# Design review: an antibody Fv against an Aeromonas KTSC domain-containing protein

Target sequence: MTTENHIEEQGECLCTLAPAGTAGLEGYVEGEKYQYQRMSHDKHGKPYYRMFPSDEWPDYYETCGVSDFNRHFKAVDKESKA

Starting Fv, with heavy (HC) and light (LC) chains each numbered sequentially: VH: QVQLVQSGAEVKKPGSSVKVSCKASGGDSEIFGNSWVRQAPGQGLEWMGWINEKNGKTNYAQKFQGRVIITADESSNTAYMELNSLKSEDTAVYYCAKMVQTLMYDGDDYHDHFDFIWGQGTMVTVSS VL: DIVLTQTPLSLPVSLGDQASISCRSSQSVLTGKGFTYLHWYLQKPGQSPKLLIYKASNRASGVPDRFSGSGSGTDFTLKISRVEAEDLGVYFCSQWNYSFPETFGAGTKLELK

A model of the two together, with the target as the first chain:
């Protein structure tokens, strides 16, 4: 990939299955909503997600892969940012 | 892995100032914030202040408000802590610590690794 | 400010003993989104602190599984199932729930009898 990494999608997601034991996703709560960003690619050319665990520190994020995001979260308002 | 290297030990007179540097090098990690924490001889850890690495905003412990200035220089990957109007009770080891996240690829998916990485410490001795 | 109270302040042990260290906060460290940013560090003599446990119960990279953290809200525990010589030093809990200041427990010195 030669284009710059960018946000493909962003919005609010619902945690549908607590990611207990999934490294990097410790503490996300089933039934709770979080802001997220889907990023276009990393250095391996694959998309990934930024998860925003705190309303109080809005520029802090944690990351996970597409497989982990789909296992634990469901986008519920991905067009509200616009 | 990110490593933090701090500037060398300093001996200062009361009323003077010290500026300690903390350079991050190595690794492929996202840095979110930098705390400055000191430890007087035989004592516990005392938080001095923090800088948000993403927007440059600072927060200082009330005890140090007006005496401490925390800055970061993105071009040199170095954070600084300046403590003014030094007193003998400011004799301590001064630590920088950075909150970092590392995105790790396991061949199938990505996993994030949290760490709070500390520099080696900088001894500052304040004596007449 | 959130005050962290560690007990005991000194914990003499023999190698191979179990050890348990308590950290109690003056108010809940649970965030509005359900996270607990309570961490444990080990500081060996002459060294900087090193992260052992983050978010109450998660071992940092390279930390042996004889270390475990537990607790929620205001009451947290670090356990060592079998103390080894390399485990000796001072243990600190810390908290930061996105409001300043960050605060630290006074430390627990794990030492040989």
């Amino acid at each position: 990939m030669t284009t710059e990494n960018h946000i493909e999608e962003q919005g609010e997601c619902l945690c549908t299955l607590a990611p207990a034991g999934t490294a990097g996703l410790e503490g996300y709560v089933e039934g709770e909503k979080y802001q997220y960003q889907r990023m276009s690619h990393d250095k391996h050319g694959k998309p990934y997600y930024r998860m925003f665990p705190s309303d109080e520190w809005p520029d802090y994020y944690e990351t996970c892969g597409v497989s982990d995001f789909n296992r634990h979260f469901k986008a519920v308002d991905k067009e509200s940012k616009a | 892995q990110v490593q933090l290297v701090q500037s060398g030990a300093e001996v200062k007179k009361p009323g003077s100032s010290v500026k300690v540097s903390c350079k991050a090098s190595g690794g492929d990690s996202e840095i979110f914030g930098n705390s400055w924490v000191r430890q007087a001889p035989g004592q516990g850890l005392e938080w001095m202040g923090w800088i948000n690495e993403k927007n440059g905003k600072t927060n200082y412990a009330q005890k140090f408000q007006g005496r401490v200035i925390i800055t970061a220089d993105e071009s040199s990957n170095t954070a600084y802590m300046e403590l003014n109007s030094l007193k003998s009770e400011d004799t301590a080891v001064y630590y920088c610590a950075k909150m970092v996240q590392t995105l790790m690829y396991d061949g199938d998916d990505y996993h994030d690794h949290f760490d709070f990485i500390w520099g080696q410490g900088t001894m500052v001795t304040v004596s007449s | 400010d959130i005050v962290l109270t560690q007990t005991p302040l000194s914990l003499p042990v023999s190698l191979g003993d179990q050890a348990s260290i308590s950290c109690r906060s003056s108010q809940s460290v649970l965030t509005g989104k359900g996270f607990t940013y309570l961490h444990w560090y080990l500081q060996k003599p002459g060294q900087s602190p090193k992260l052992l446990i983050y978010k109450a119960s998660n071992r940092a990279s390279g930390v042996p599984d004889r270390f475990s953290g537990s607790g929620s809200g205001t009451d947290f525990t670090l356990k060592i199932s079998r103390v080894e010589a390399e485990d000796l030093g001072v243990y600190f809990c810390s908290q930061w729930n996105y409001s300043f200041p960050e605060t630290f427990g006074a430390g627990t010195k794990l030492e040989l009898k």

Every structure and outcome here came from computational prediction, not laboratory measurement.

## Round 1

The binder with HC I31S + LC Y98G was a stronger predicted hit than the start and became the working design. LC Y98 had rested against target S54, E56 and W57, whereas glycine only grazed W57. Neither residue at HC 31 made steady contact, but neighbouring HC E30 gained bonds to target Y48, R50 and Y61, which may explain the improvement.

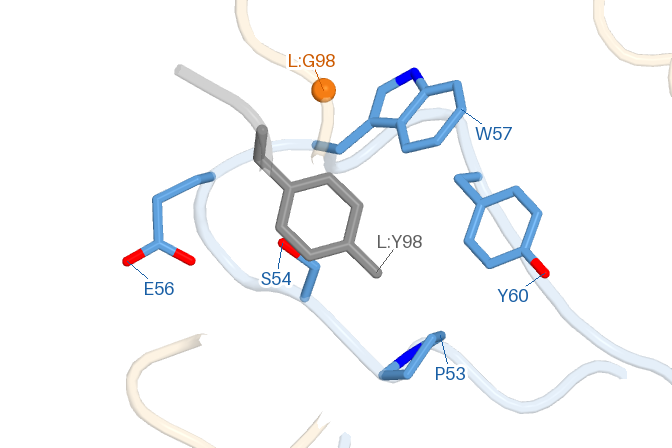
LC Y98G, with the old side chain gray, the new residue orange, and target residues including S54, E56 and W57 blue. These views use one predicted model apiece and draw its polar contacts as dashes; the text counts only contacts that most of the models share.

## Round 2

When HC F32L + HC M99F + HC Y105T + LC Y37I went into the binder, predicted affinity fell. HC L32 lost target Y61, HC F99 and LC I37 both met target W57, and HC 105 still lacked steady contact. The pose shifted and HC E30 lost its new bonds, a plausible cost.

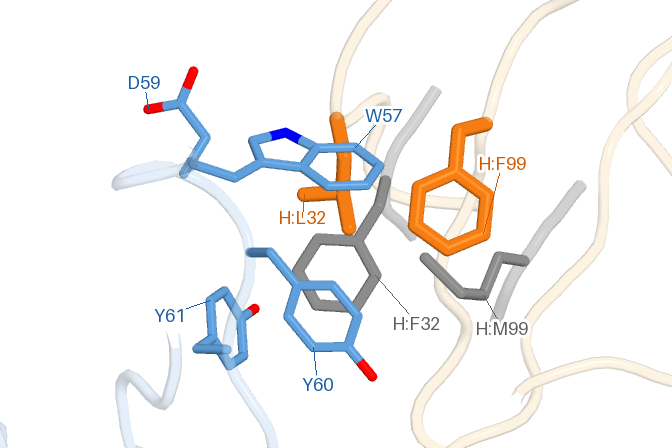
HC F32L + HC M99F near target W57, Y60 and Y61.

## Round 3

I judged HC E30K + LC F35V + LC K55I + LC W96E a heavy loser for predicted binding. No reliable pose emerged, so the causes are inferred. The edits reversed the charge facing target R50, removed the lysine paired with target E62, and stripped aromatic rings from target P53 and W57.

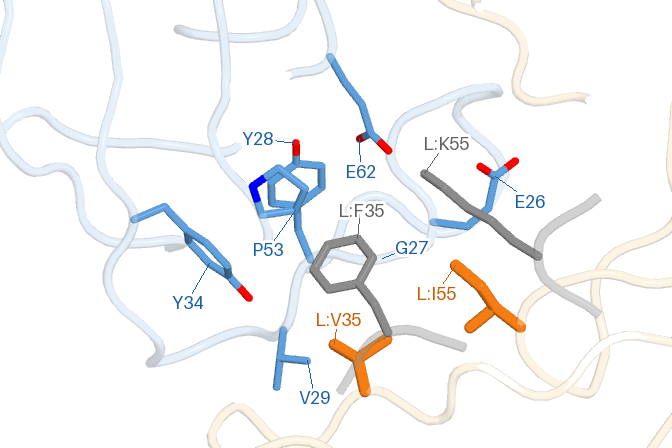
LC F35V + LC K55I with target E26, P53 and E62.

## Round 4

The LC G34T + LC F35A + LC K55I + LC N58R variant, modelled with the target, seemed a weaker binder. LC A35 lost the ring's packing, and LC I55 the salt bridge to target E62. In a shifted pose, LC R58 paired with target E26 and E62 and LC T34 bonded to the target P53 backbone, apparently without compensating.

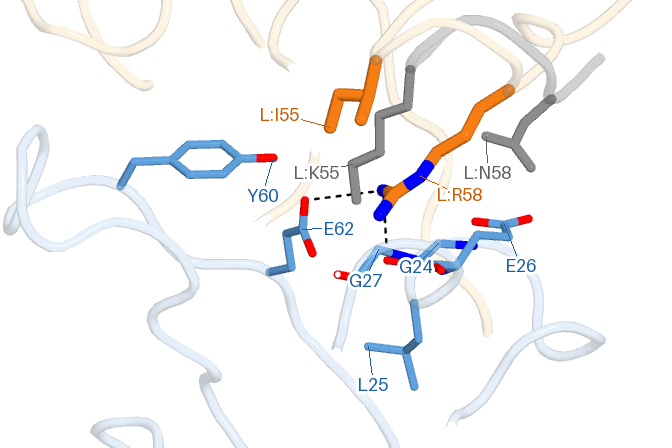
LC K55I + LC N58R near target G24, E26 and E62.

## Round 5

Modelling suggested that, with HC E30L + HC Q101E + LC Y37K + LC K55F, the binder lost a great deal of affinity. It could not be placed confidently. Removing the charged partners of target R50 and E62, while putting an acid beside E62, probably spoiled the charge match.

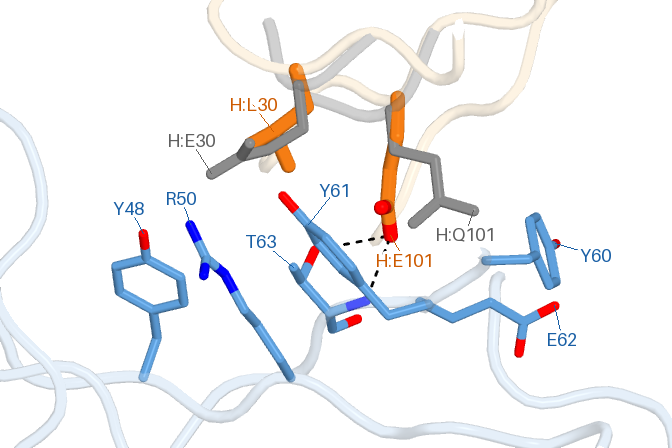
HC E30L + HC Q101E with target R50, Y61 and E62.

## Round 6

Predicted engagement by the HC L103P + LC F35W variant stayed about the same, and the edits were not kept. Proline in CDR-H3 gave up packing against target Y48, T63 and C64. Tryptophan in CDR-L1 bonded to the target G27 backbone and reached E62, so gains and losses may have cancelled.

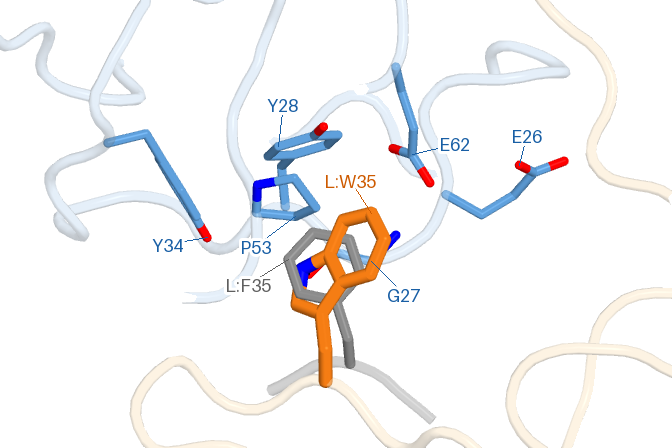
LC F35W near target G27, Y28, P53 and E62.

## Round 7

The binder with HC D28S + HC E30H + HC F114W + LC Y54V was a weaker predicted hit than the working design. HC H30 kept target Y61 but lost Y48 and R50, HC S28 left target K43, and LC V54 left target E26. New packing of HC W114 against target E62 apparently could not replace those polar contacts.

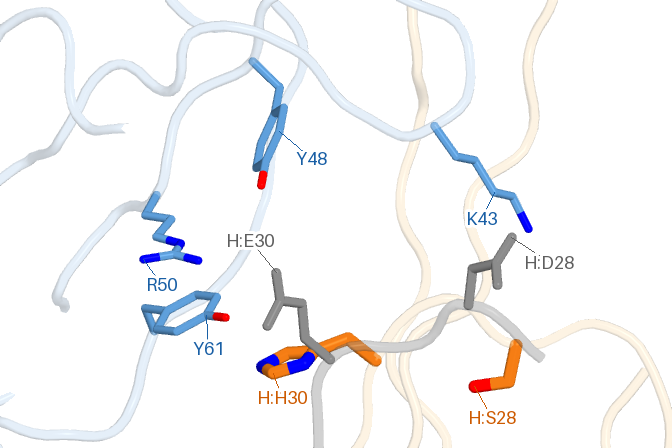
HC D28S + HC E30H near target K43, Y48, R50 and Y61.

## Round 8

With LC F35L + LC W96I in the binder, predicted affinity rose, and both edits were kept. LC L35 still touched target G27, Y28 and P53, though not Y34, and LC I96 still met target W57. Neither site seemed to need an aromatic ring. LC K33 also gained contacts with target Y34 and D55.

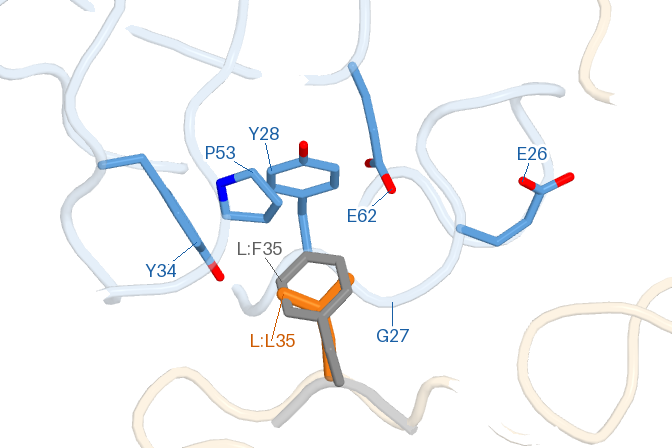
LC F35L near target G27, Y28, Y34 and P53.

## Round 9

I rated HC F32W + LC L35V a loser for predicted binding. LC V35 kept only target G27, probably being too short to reach Y28 and P53. The bulkier HC W32 held target W57 and Y60 but lost D59.

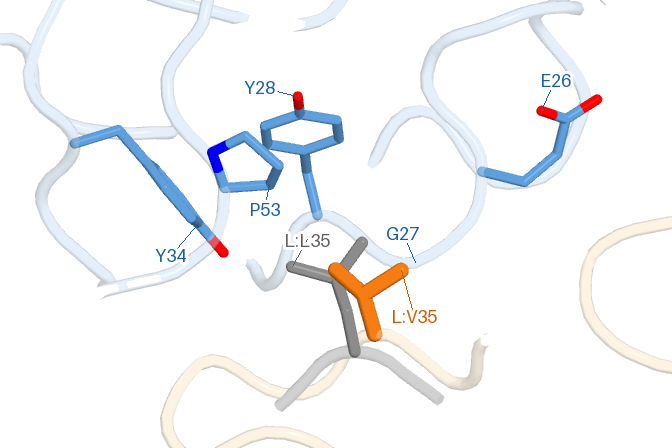
LC L35V near target G27, Y28 and P53.

## Round 10

Modelled in complex, the HC E30D + HC F32Y + LC G98N + LC F100Y variant seemed a stronger binder and became the working design. The shorter HC D30 preserved the bonds to target Y48, R50 and Y61, while HC Y32 traded target D59 for Y61. LC N98 exchanged a backbone bond with target W57 for packing against E56, and LC Y100 added a hydrogen bond to target W57. No single edit could be credited.

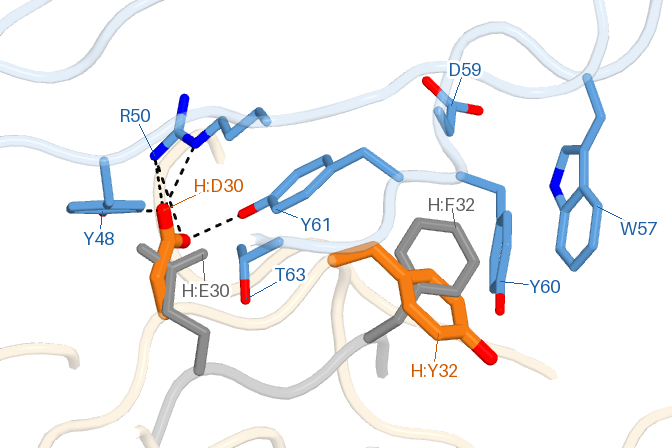
HC E30D + HC F32Y near target Y48, R50, W57 and Y61.

## Round 11

Modelling suggested that, upon LC Y54V + LC K55R, affinity dropped sharply. Valine removed the framework tyrosine's hydrogen bond and packing with target E26. Arginine kept the salt bridge to target E62 but no longer packed against E26, suggesting that positive charge alone was insufficient here.

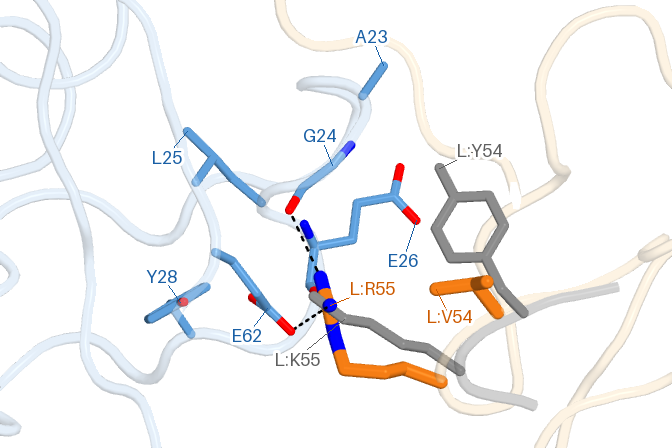
LC Y54V + LC K55R near target G24, E26 and E62.

## Round 12

Predicted engagement by the HC F114D + LC I96L variant waned steeply. HC F114 had lain against target E62, and aspartate put a negative charge beside that acid. Since LC L96 still contacted target W57, repulsion seemed the likelier cause.

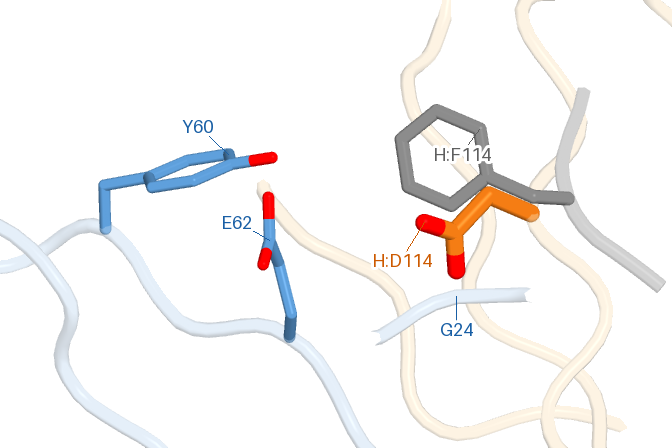
HC F114D near target G24, Y60 and E62.

## Round 13

The binder with HC K54L + HC Q101K was a weaker predicted hit than the working design. Leucine removed a like charge near target R50 but sacrificed a hydrogen bond to Y61. HC K101 lost glutamine's bond to the target T63 backbone. Those bonds may have mattered more than the better charge match.

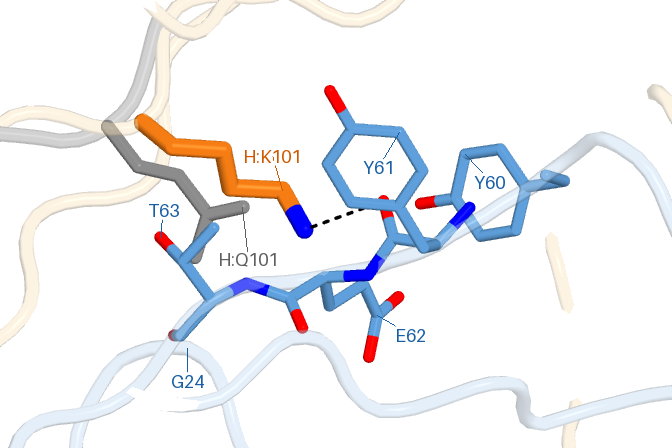
HC Q101K near target E62 and T63.

## Round 14

When HC Y32F + LC N58P went in, predicted affinity held, and the working design stayed as it was. HC F32 still lay against target W57, Y60 and Y61, and LC P58 against target E26. The hydroxyl at HC 32 therefore looked dispensable.

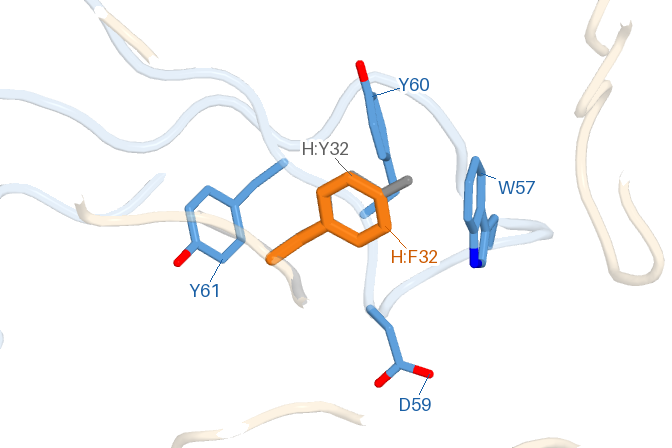
HC Y32F near target W57, Y60 and Y61.

## Round 15

I called LC Y37L + LC N98T a winner for predicted binding, and both edits carried forward. LC L37 gave up target P53 and a hydrogen bond to E62, kept Y60 and gained W57. LC T98 stayed against target E56. Leucine may have fitted the target's aromatic patch better, though the contacts did not clearly explain the gain.

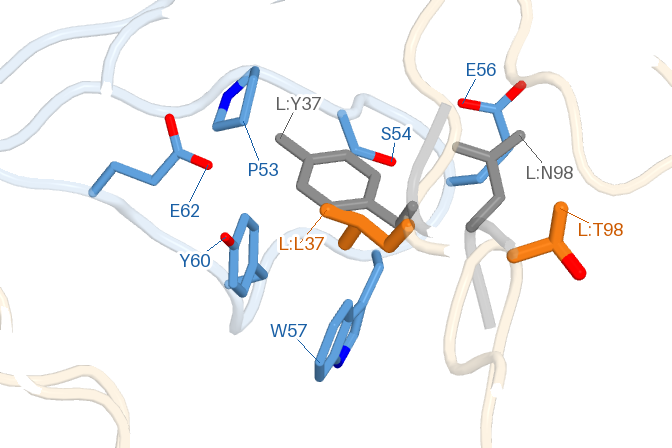
LC Y37L + LC N98T near target E56, W57 and Y60.

## Round 16

The modelled HC D112N + LC Y100H variant appeared to bind more weakly. Asparagine removed a like charge near target D68 and bonded to the T63 backbone, both seemingly favourable. Histidine, however, lost the tyrosine's hydrogen bonds to target W57 and D59, probably the larger effect.

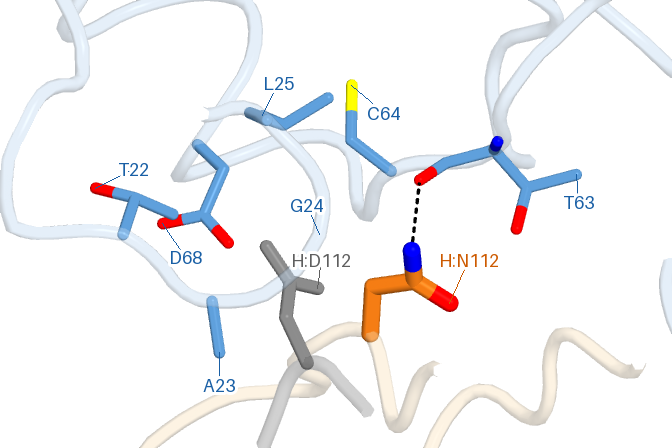
HC D112N near target T63 and D68.

## Round 17

Modelling suggested that LC K55T + LC Y100R cost the binder much of its affinity. No dependable pose was found. Threonine could not replace lysine's salt bridge to target E62, and arginine removed a ring from target W57, so both anchors may have failed together.

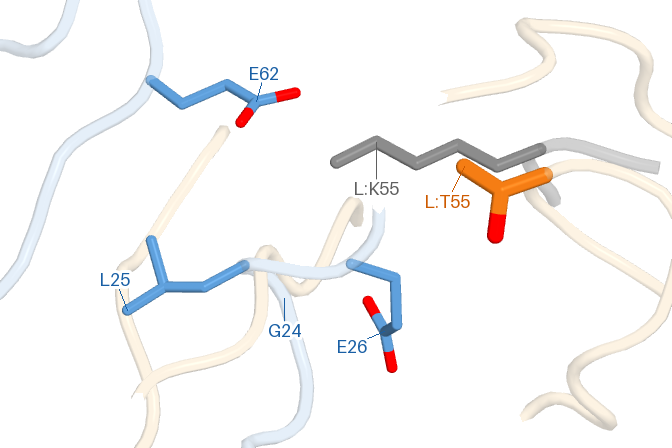
LC K55T, laid onto the working design's pose, near target E26 and E62.

## Round 18

Predicted engagement by the HC S31M + LC T98R variant waned. HC M31 lost the backbone bond to target Y61, and adjacent HC Y32 came away from target W57 and Y60. LC R98 only brushed target E56 despite its opposite charge. The longer side chains may have fitted poorly.

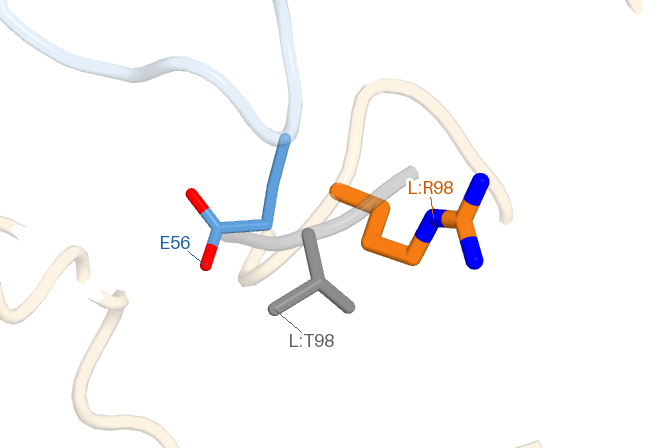
LC T98R near target E56.

## The final design and what the target wants

The best design came from round 15, and its predicted binding was far better than the start's, with a confidently modelled interface. It carried HC E30D + HC I31S + HC F32Y + LC F35L + LC Y37L + LC W96I + LC Y98T + LC F100Y.

Final sequence: VH: QVQLVQSGAEVKKPGSSVKVSCKASGGDSDSYGNSWVRQAPGQGLEWMGWINEKNGKTNYAQKFQGRVIITADESSNTAYMELNSLKSEDTAVYYCAKMVQTLMYDGDDYHDHFDFIWGQGTMVTVSS VL: DIVLTQTPLSLPVSLGDQASISCRSSQSVLTGKGLTLLHWYLQKPGQSPKLLIYKASNRASGVPDRFSGSGSGTDFTLKISRVEAEDLGVYFCSQINTSYPETFGAGTKLELK

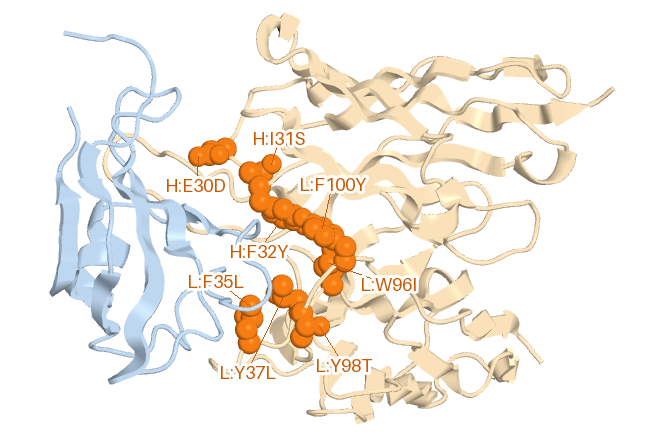
The final complex, with the target pale blue, the binder pale orange and side chains that differ from the start as orange spheres.

Every round combined edits, so preferences at single positions remain inferences. Around target W57, Y60 and Y61, the predictions favoured phenylalanine or tyrosine at HC 32, leucine at LC 37, isoleucine at LC 96 and a hydrogen-bonding tyrosine at LC 100. Against target P53, they favoured a hydrophobic residue at least as large as leucine at LC 35.

For polar anchors, they favoured an acid at HC 30, facing target Y48, R50 and Y61, and LC Y54 and LC K55 at the target's acidic E26 and E62 patch. Every variant that replaced either of those LC residues fared worse, even with arginine at LC 55.

The predictions argued against acids at HC 101 or HC 114 beside target E62, long side chains at HC 31 and LC 98, and trading established hydrogen bonds for an apparently better charge match.